# Mutational analysis of a minibinder against a PEGA domain-containing protein

Target, a PEGA domain-containing protein from Streptosporangiaceae (possibly a single domain of it): MPSLTIALEEGFSGEQVRILLDGEVVFDQADVRTRMQLGMARMLTVEVSPGTHRIQVQVTPQGEPVEMEIDPATAPVVRVSRDVGGLSISASDAPPRYL

Starting minibinder, 83 residues: MSEEERKLEAMGANILFWSMLRKVVKKKGYDLNNPEDREKLKKDIRKVLKFVEKAFPKLGDDKNWIPTEDELEDVVEVLKMAN

The predicted pose of the binder on its target:
Amino acid sequence: MPSLTIALEEGFSGEQVRILLDGEVVFDQADVRTRMQLGMARMLTVEVSPGTHRIQVQVTPQGEPVEMEIDPATAPVVRVSRDVGGLSISASDAPPRYL
Amino acid sequence: MSEEERKLEAMGANILFWSMLRKVVKKKGYDLNNPEDREKLKKDIRKVLKFVEKAFPKLGDDKNWIPTEDELEDVVEVLKMAN
């Protein structure tokens, strides 16, 4: 089973974050905070079937959700950050950069 | 401290934290799929974090941060990806 890594990285300051994978909640945590010493807030790895999957990330109390389609065979690492413009999401084959 | 200086300090703390922790994992030879080794590593993560916070005392925002178990598990998973 291929793995999909989802990293919540910069710009989180205590929000609740919910992540849906193909419509199913795979992460739902309050008080998500980017730790300056780590350069990250949270990270999860989910085992998925081969092929394309749809990820959606929601924040509370405020912000528009973001979503994208991901094929873990070509882009197994999803990065999510937050800034004044809202959430940003991207996918690649590069490992987390703080290593 | 200016915003730019704070970002540089955070980057230094980042680099030091992960470089020290990678060395700990390599030296100890932890099996990160073994629950007992994972618990030992979490204790080492806390020790390394405390050292880094002392090395960067002007980085005030998270300097007294006490990681949750879930945050410690996330760090362990990052280390698994690096190896």
């Amino acid at each position: 089973m291929p793995s999909l890594t989802i990293a919540l990285e910069e710009g989180f300051s205590g929000e609740q974050v919910r992540i849906l994978l193909d419509g199913e909640v795979v992460f739902d945590q309050a008080d998500v905070r980017t730790r300056m010493q780590l350069g990250m807030a949270r990270m999860l790895t989910v085992e998925v079937s081969p092929g394309t999957h749809r990820i959606q990330v929601q924040v509370t109390p405020q912000g528009e959700p973001v979503e994208m389609e991901i094929d873990p065979a070509t882009a197994p690492v999803v990065r999510v950050s937050r800034d004044v413009g809202g959430l940003s999401i991207s996918a690649s084959d590069a490992p987390p950069r703080y290593l | 401290m200016s915003e730019e200086e704070r970002k540089l300090e955070a980057m230094g703390a980042n680099i030091l934290f992960w470089s020290m922790l990678r060395k700990v994992v390599k030296k100890k030879g932890y099996d990160l799929n073994n629950p007992e080794d994972r618990e030992k590593l979490k204790k080492d993560i806390r020790k390394v974090l405390k050292f880094v916070e002392k090395a960067f005392p002007k980085l005030g925002d998270d300097k007294n941060w006490i990681p949750t178990e879930d945050e410690l598990e996330d760090v362990v998973e990052v280390l698994k990806m690096a190896n």

The site centers on a target loop running from R35 to M40, which meets all three binder helices and the loop between helices 2 and 3. Helix 3 also reaches the target's strand residues T5, R42 and M43 and its C-terminal P96, Y98 and L99.

All structures and outcomes come from a prediction model and its scoring of the interface, with nothing measured in the lab. Each round mutates the baseline, the best design so far, and is compared with it.

## Round 1: W65Y

W65Y, in the binder loop, leaves predicted binding essentially unchanged. W65 lies against target R35 and L38, whereas Y65 keeps only R35, and binder N14 picks up target G39. A smaller aromatic ring appears tolerable, but the baseline retains W65.

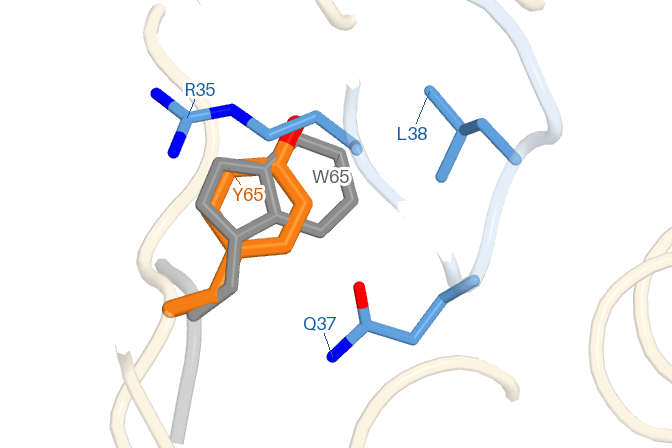
W65Y beside target R35, Q37 and L38, with the old side chain in gray, the new one in orange and target residues in blue. Here and below, any dashes link polar atoms that lie close in one sampled model; some don't hold up in repeat predictions, and the text doesn't count them.

## Round 2: N14K

With N14K in helix 1, predicted binding is improved. The lysine preserves the asparagine's packing against target Q37 and L38, adds G39 and forms a salt bridge with target E10. Binder P67 also settles against target R35. The benefit probably comes from a long side chain that can lie along the target loop and still deliver a positive charge to E10. N14K enters the baseline.

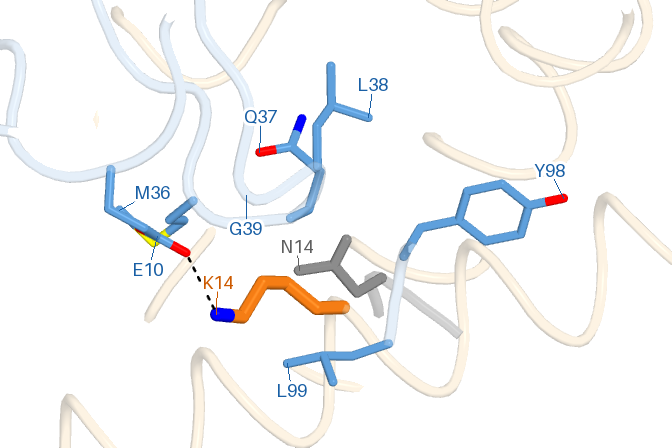
N14K with target E10, M36 to G39, Y98 and L99.

## Round 3: R22I+D74Y

R22I+D74Y is computed to be strongly unfavorable. In helix 1, R22 only grazes target Y98 and L99, and I22 has no lasting contact. In helix 3, D74 packs against target R42 and M43, forming a salt bridge to the first and a hydrogen bond to the backbone of the second. Y74 offers only packing, against target M40 and M43. The lost polar bonds are a plausible cause, although the two mutations are not separated.

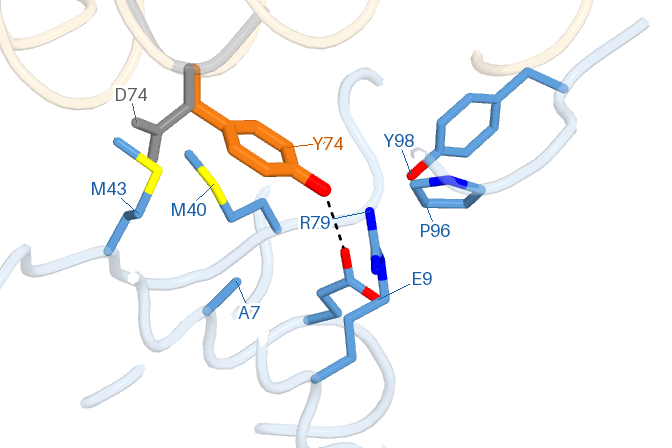
D74Y near target M40, M43, P96 and Y98, with the old binder superimposed on the new pose.

## Round 4: P67E

Predicted affinity decreases sharply with P67E. In the binder loop, P67 rests against target R35 and L38, while E67 scarcely reaches R35. Binder A13, K14 and I15 also lose contact with target Q37, G39 and L99, respectively. Proline may supply both a compact nonpolar surface and a restrained backbone, which glutamate lacks.

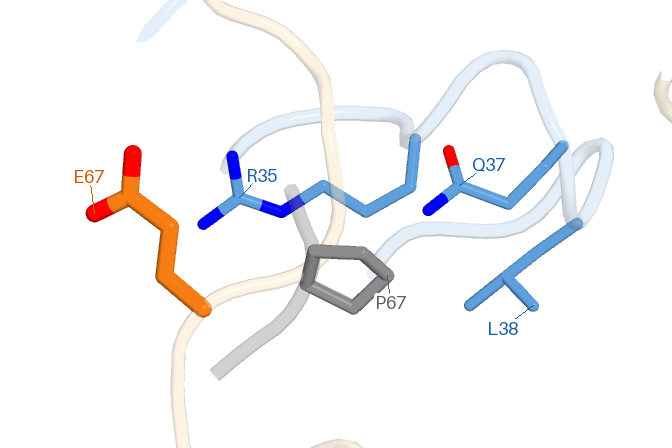
P67E with target R35, Q37 and L38.

## Round 5: P67D

P67D makes the design far less likely to bind, by the model. D67 forms a salt bridge with target R35 but gives up the proline's packing. Binder W65 shifts its backbone hydrogen bond from target Q37 to R35, binder I66 meets target L38, and binder L49 leaves Q37. The two acidic substitutions suggest that proline's shape matters more here than a charge complementary to R35.

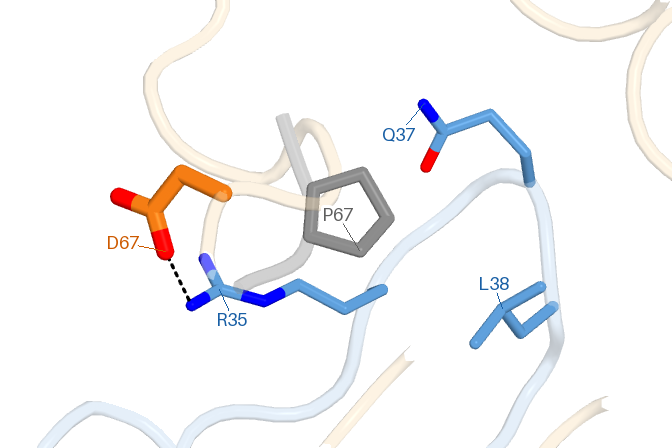
P67D with target R35, Q37 and L38.

## Round 6: N64Y

The loop mutation N64Y is about equivalent to the baseline by the score and is not kept. N64 brushes target R33 and R35, whereas Y64 packs against R33 and makes a backbone hydrogen bond to R35. These closer contacts bring no evident advantage.

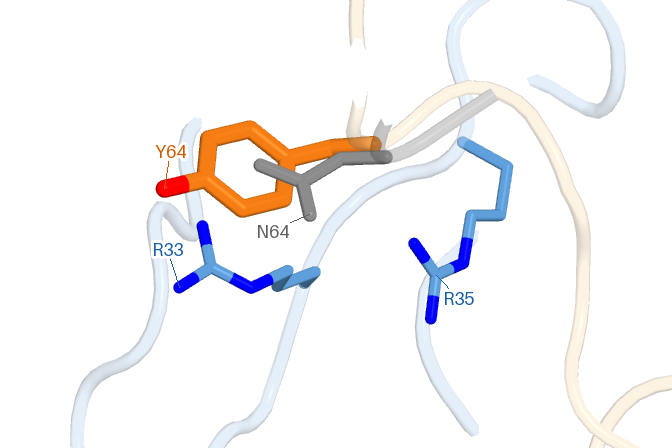
N64Y beside target R33 and R35.

## Round 7: D74A

D74A greatly reduces predicted binding. Alanine touches only target M40, abandoning the salt bridge to R42 and the hydrogen bond to the M43 backbone. Binder E71 pairs with R42 instead and several loop contacts rearrange, apparently without compensating. This single mutation shows that the aspartate matters in its own right.

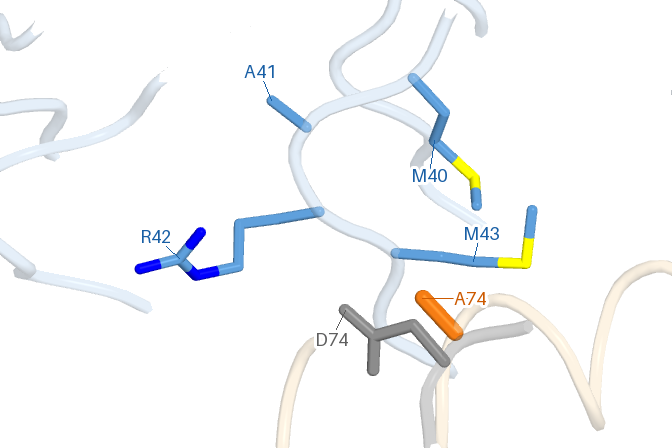
D74A facing target M40, A41, R42 and M43.

## Round 8: F17Y+D70F

F17Y+D70F is far inferior by the score. In helix 1, Y17 keeps the phenylalanine's contact with target L38 and adds Q37. In helix 3, position 70 only skims target R42 before and after. Binder P67 loses its contact with target R35, but these small shifts do not readily explain the drop or identify the mutation responsible.

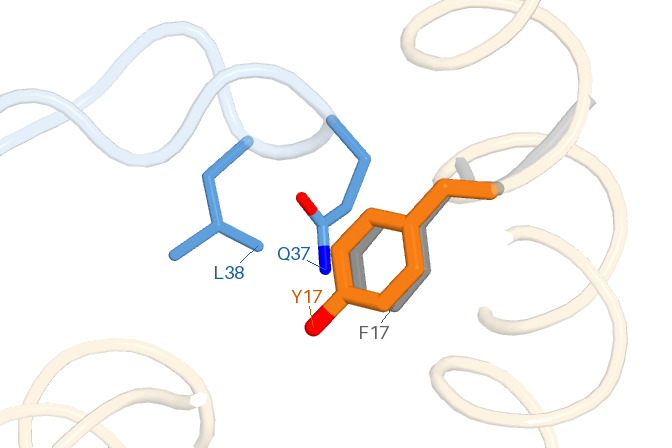
F17Y beside target Q37 and L38.

## Round 9: V75A+E77P

With V75A+E77P in helix 3, predicted binding is greatly reduced. In the baseline, V75 sits against target L38 and E77 lightly touches target M43. The model cannot place the variant reliably, so its contacts are unknown. Alanine removes nonpolar bulk and proline tends to disrupt helices, and either could contribute.

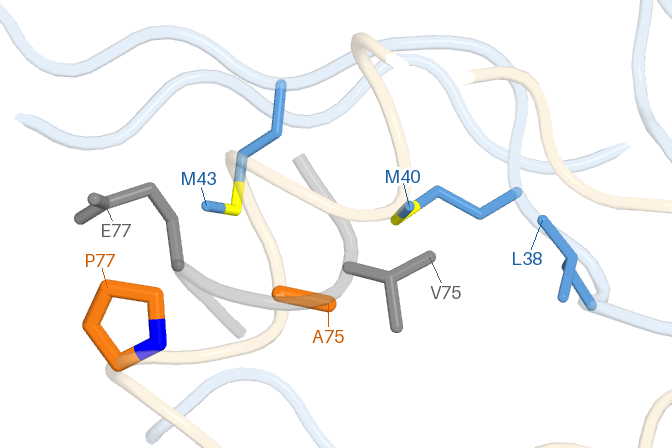
V75A+E77P near target L38, M40 and M43, with the variant superimposed on the baseline pose.

## Round 10: K14Q+D74I

Predicted affinity decreases with K14Q+D74I. Q14 exchanges the salt bridge to target E10 for hydrogen bonds to E10, Y98 and the M36 backbone. I74 still lies against target R42 but loses both polar bonds of the aspartate. Contacts around target Q37 also reorganize. The new hydrogen bonds seem not to offset the loss of the charge pairs, though each mutation's share is unresolved.

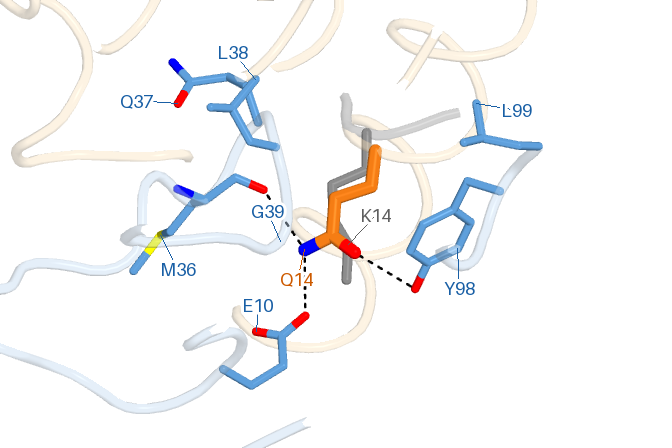
K14Q with target E10, M36 to G39, Y98 and L99.

## Round 11: M81E

M81E is computed to be unfavorable. Near the end of helix 3, M81 nestles among target T5, M43 and P96, while E81 makes only glancing contact with T5, M43 and T45. This largely nonpolar patch probably suits methionine better than a carboxylate, which is costly to remove from water.

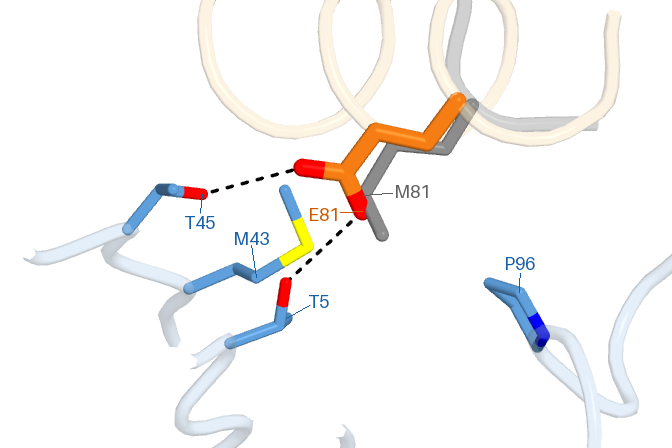
M81E with target T5, M43, T45 and P96.

## Round 12: L49A

Predicted binding is roughly unchanged by L49A in helix 2, and the baseline keeps leucine. Packing against target Q37 fades at position 49 and appears at binder F17, while binder P67 loses target R35. The leucine's contact seems dispensable, perhaps because F17 substitutes for it.

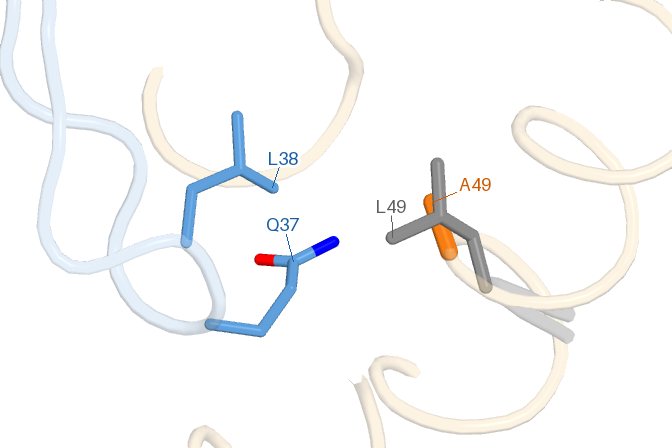
L49A near target Q37 and L38.

## Round 13: D74Q

D74Q leaves the design much less likely to bind, by the model. Glutamine retains the packing against target R42 and M43 and the hydrogen bond to the M43 backbone, but lacks the salt bridge. Although contacts along the target loop also shift, this points to the negative charge as the key feature, consistent with the variants carrying tyrosine, alanine or isoleucine here.

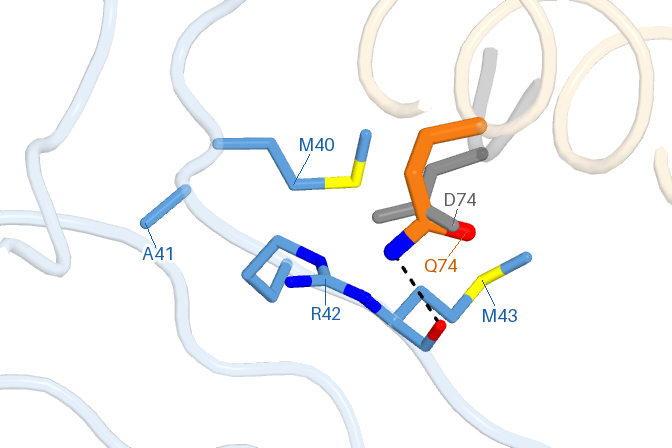
D74Q facing target M40, A41, R42 and M43.

## Round 14: D61E

Predicted affinity increases with D61E, which joins the baseline. Neither residue holds a persistent target contact from this binder loop position in this comparison. The mutation preserves the charge and adds a little reach, but the contacts do not explain the gain.

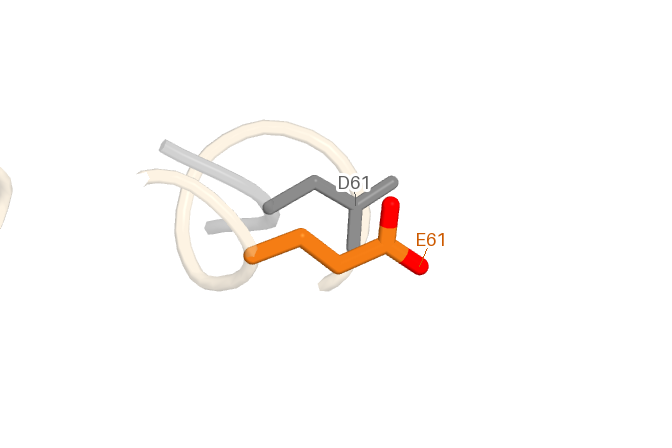
D61E, with no target residue near enough to be drawn.

## Round 15: E53Q+K63P

E53Q+K63P is superior by the score, and both mutations are carried forward. Q53 in helix 2 and P63 in the loop each graze target Q37, whereas their predecessors have no stable contact in the baseline. Binder W18 gains packing against target L38 and M40, and binder V52 against Q37. Meanwhile, binder A13 and K14 leave Q37, and binder N64 leaves target R33. The benefit may be indirect, through a stiffer loop or a reseated interface, and cannot be assigned to either mutation alone.

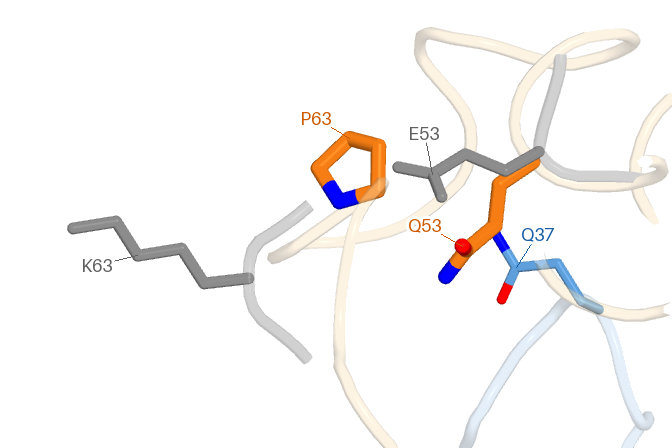
E53Q+K63P around target Q37, with the old binder superimposed on the new pose.

## Round 16: E77R

E77R in helix 3 is computed to be highly unfavorable. Where E77 merely brushes target M43, R77 packs against it and hydrogen-bonds to its backbone. Elsewhere, binder W18 loses target M40, and binder V52 and L59 lose interactions with target Q37. Binder A13 and K14 return to Q37, and binder D62 meets target M36. The local gain may disturb the wider fit, or the positive charge may be poorly suited to the neighborhood of target R42.

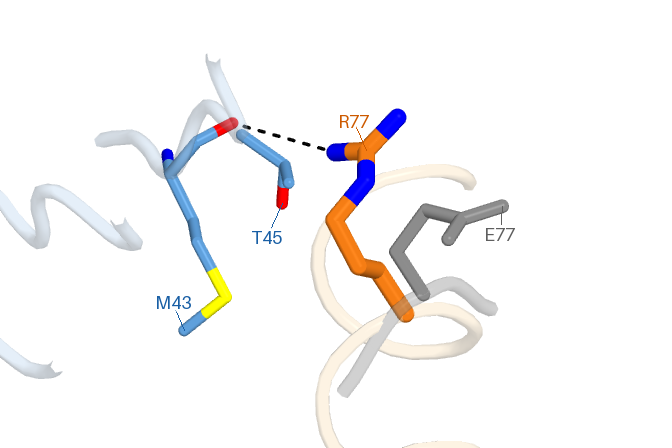
E77R beside target M43 and T45.

## Final design

The best design comes from round 15 and carries N14K+E53Q+D61E+K63P. Its predicted binding is greatly improved over the start, and its interface is modelled with confidence. In this complex, binder E61 forms a salt bridge with target R33 and a hydrogen bond to target S13, neither of which is evident in round 14.

Final sequence: MSEEERKLEAMGAKILFWSMLRKVVKKKGYDLNNPEDREKLKKDIRKVLKFVQKAFPKLGEDPNWIPTEDELEDVVEVLKMAN

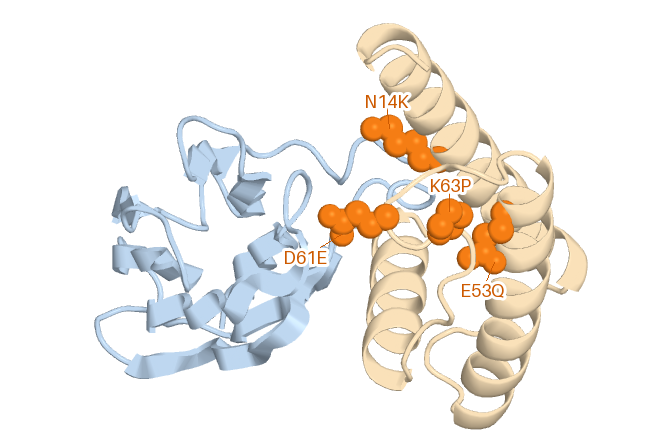
The final complex, with the target in pale blue, the binder in pale orange and side chains that differ from the start as orange spheres.

## What the target wants from a binder

The predictions favor nonpolar packing flanked by complementary charges. The clearest charge preferences are aspartate at binder position 74, facing target R42, and lysine at 14, facing target E10. Glutamate is preferred to aspartate at 61. For packing, they favor proline at 67 in the loop and methionine at 81 against target T5, M43 and P96. Q53 and P63 are supported only as a pair.

Binder F17, W18, W65 and V78 together cover target L38, M40, M43 and Y98, and binder E71 pairs with target R35. These roles rest mainly on modelled contacts. Tyrosine at 64 or 65 and alanine at 49 are tolerated without benefit.

The predictions disfavor neutral replacements at 74, acidic residues at 67 or 81, arginine at 77, and the combinations F17Y+D70F and V75A+E77P. They also caution against judging a mutation by one new salt bridge or hydrogen bond, since it can come with losses elsewhere in the interface.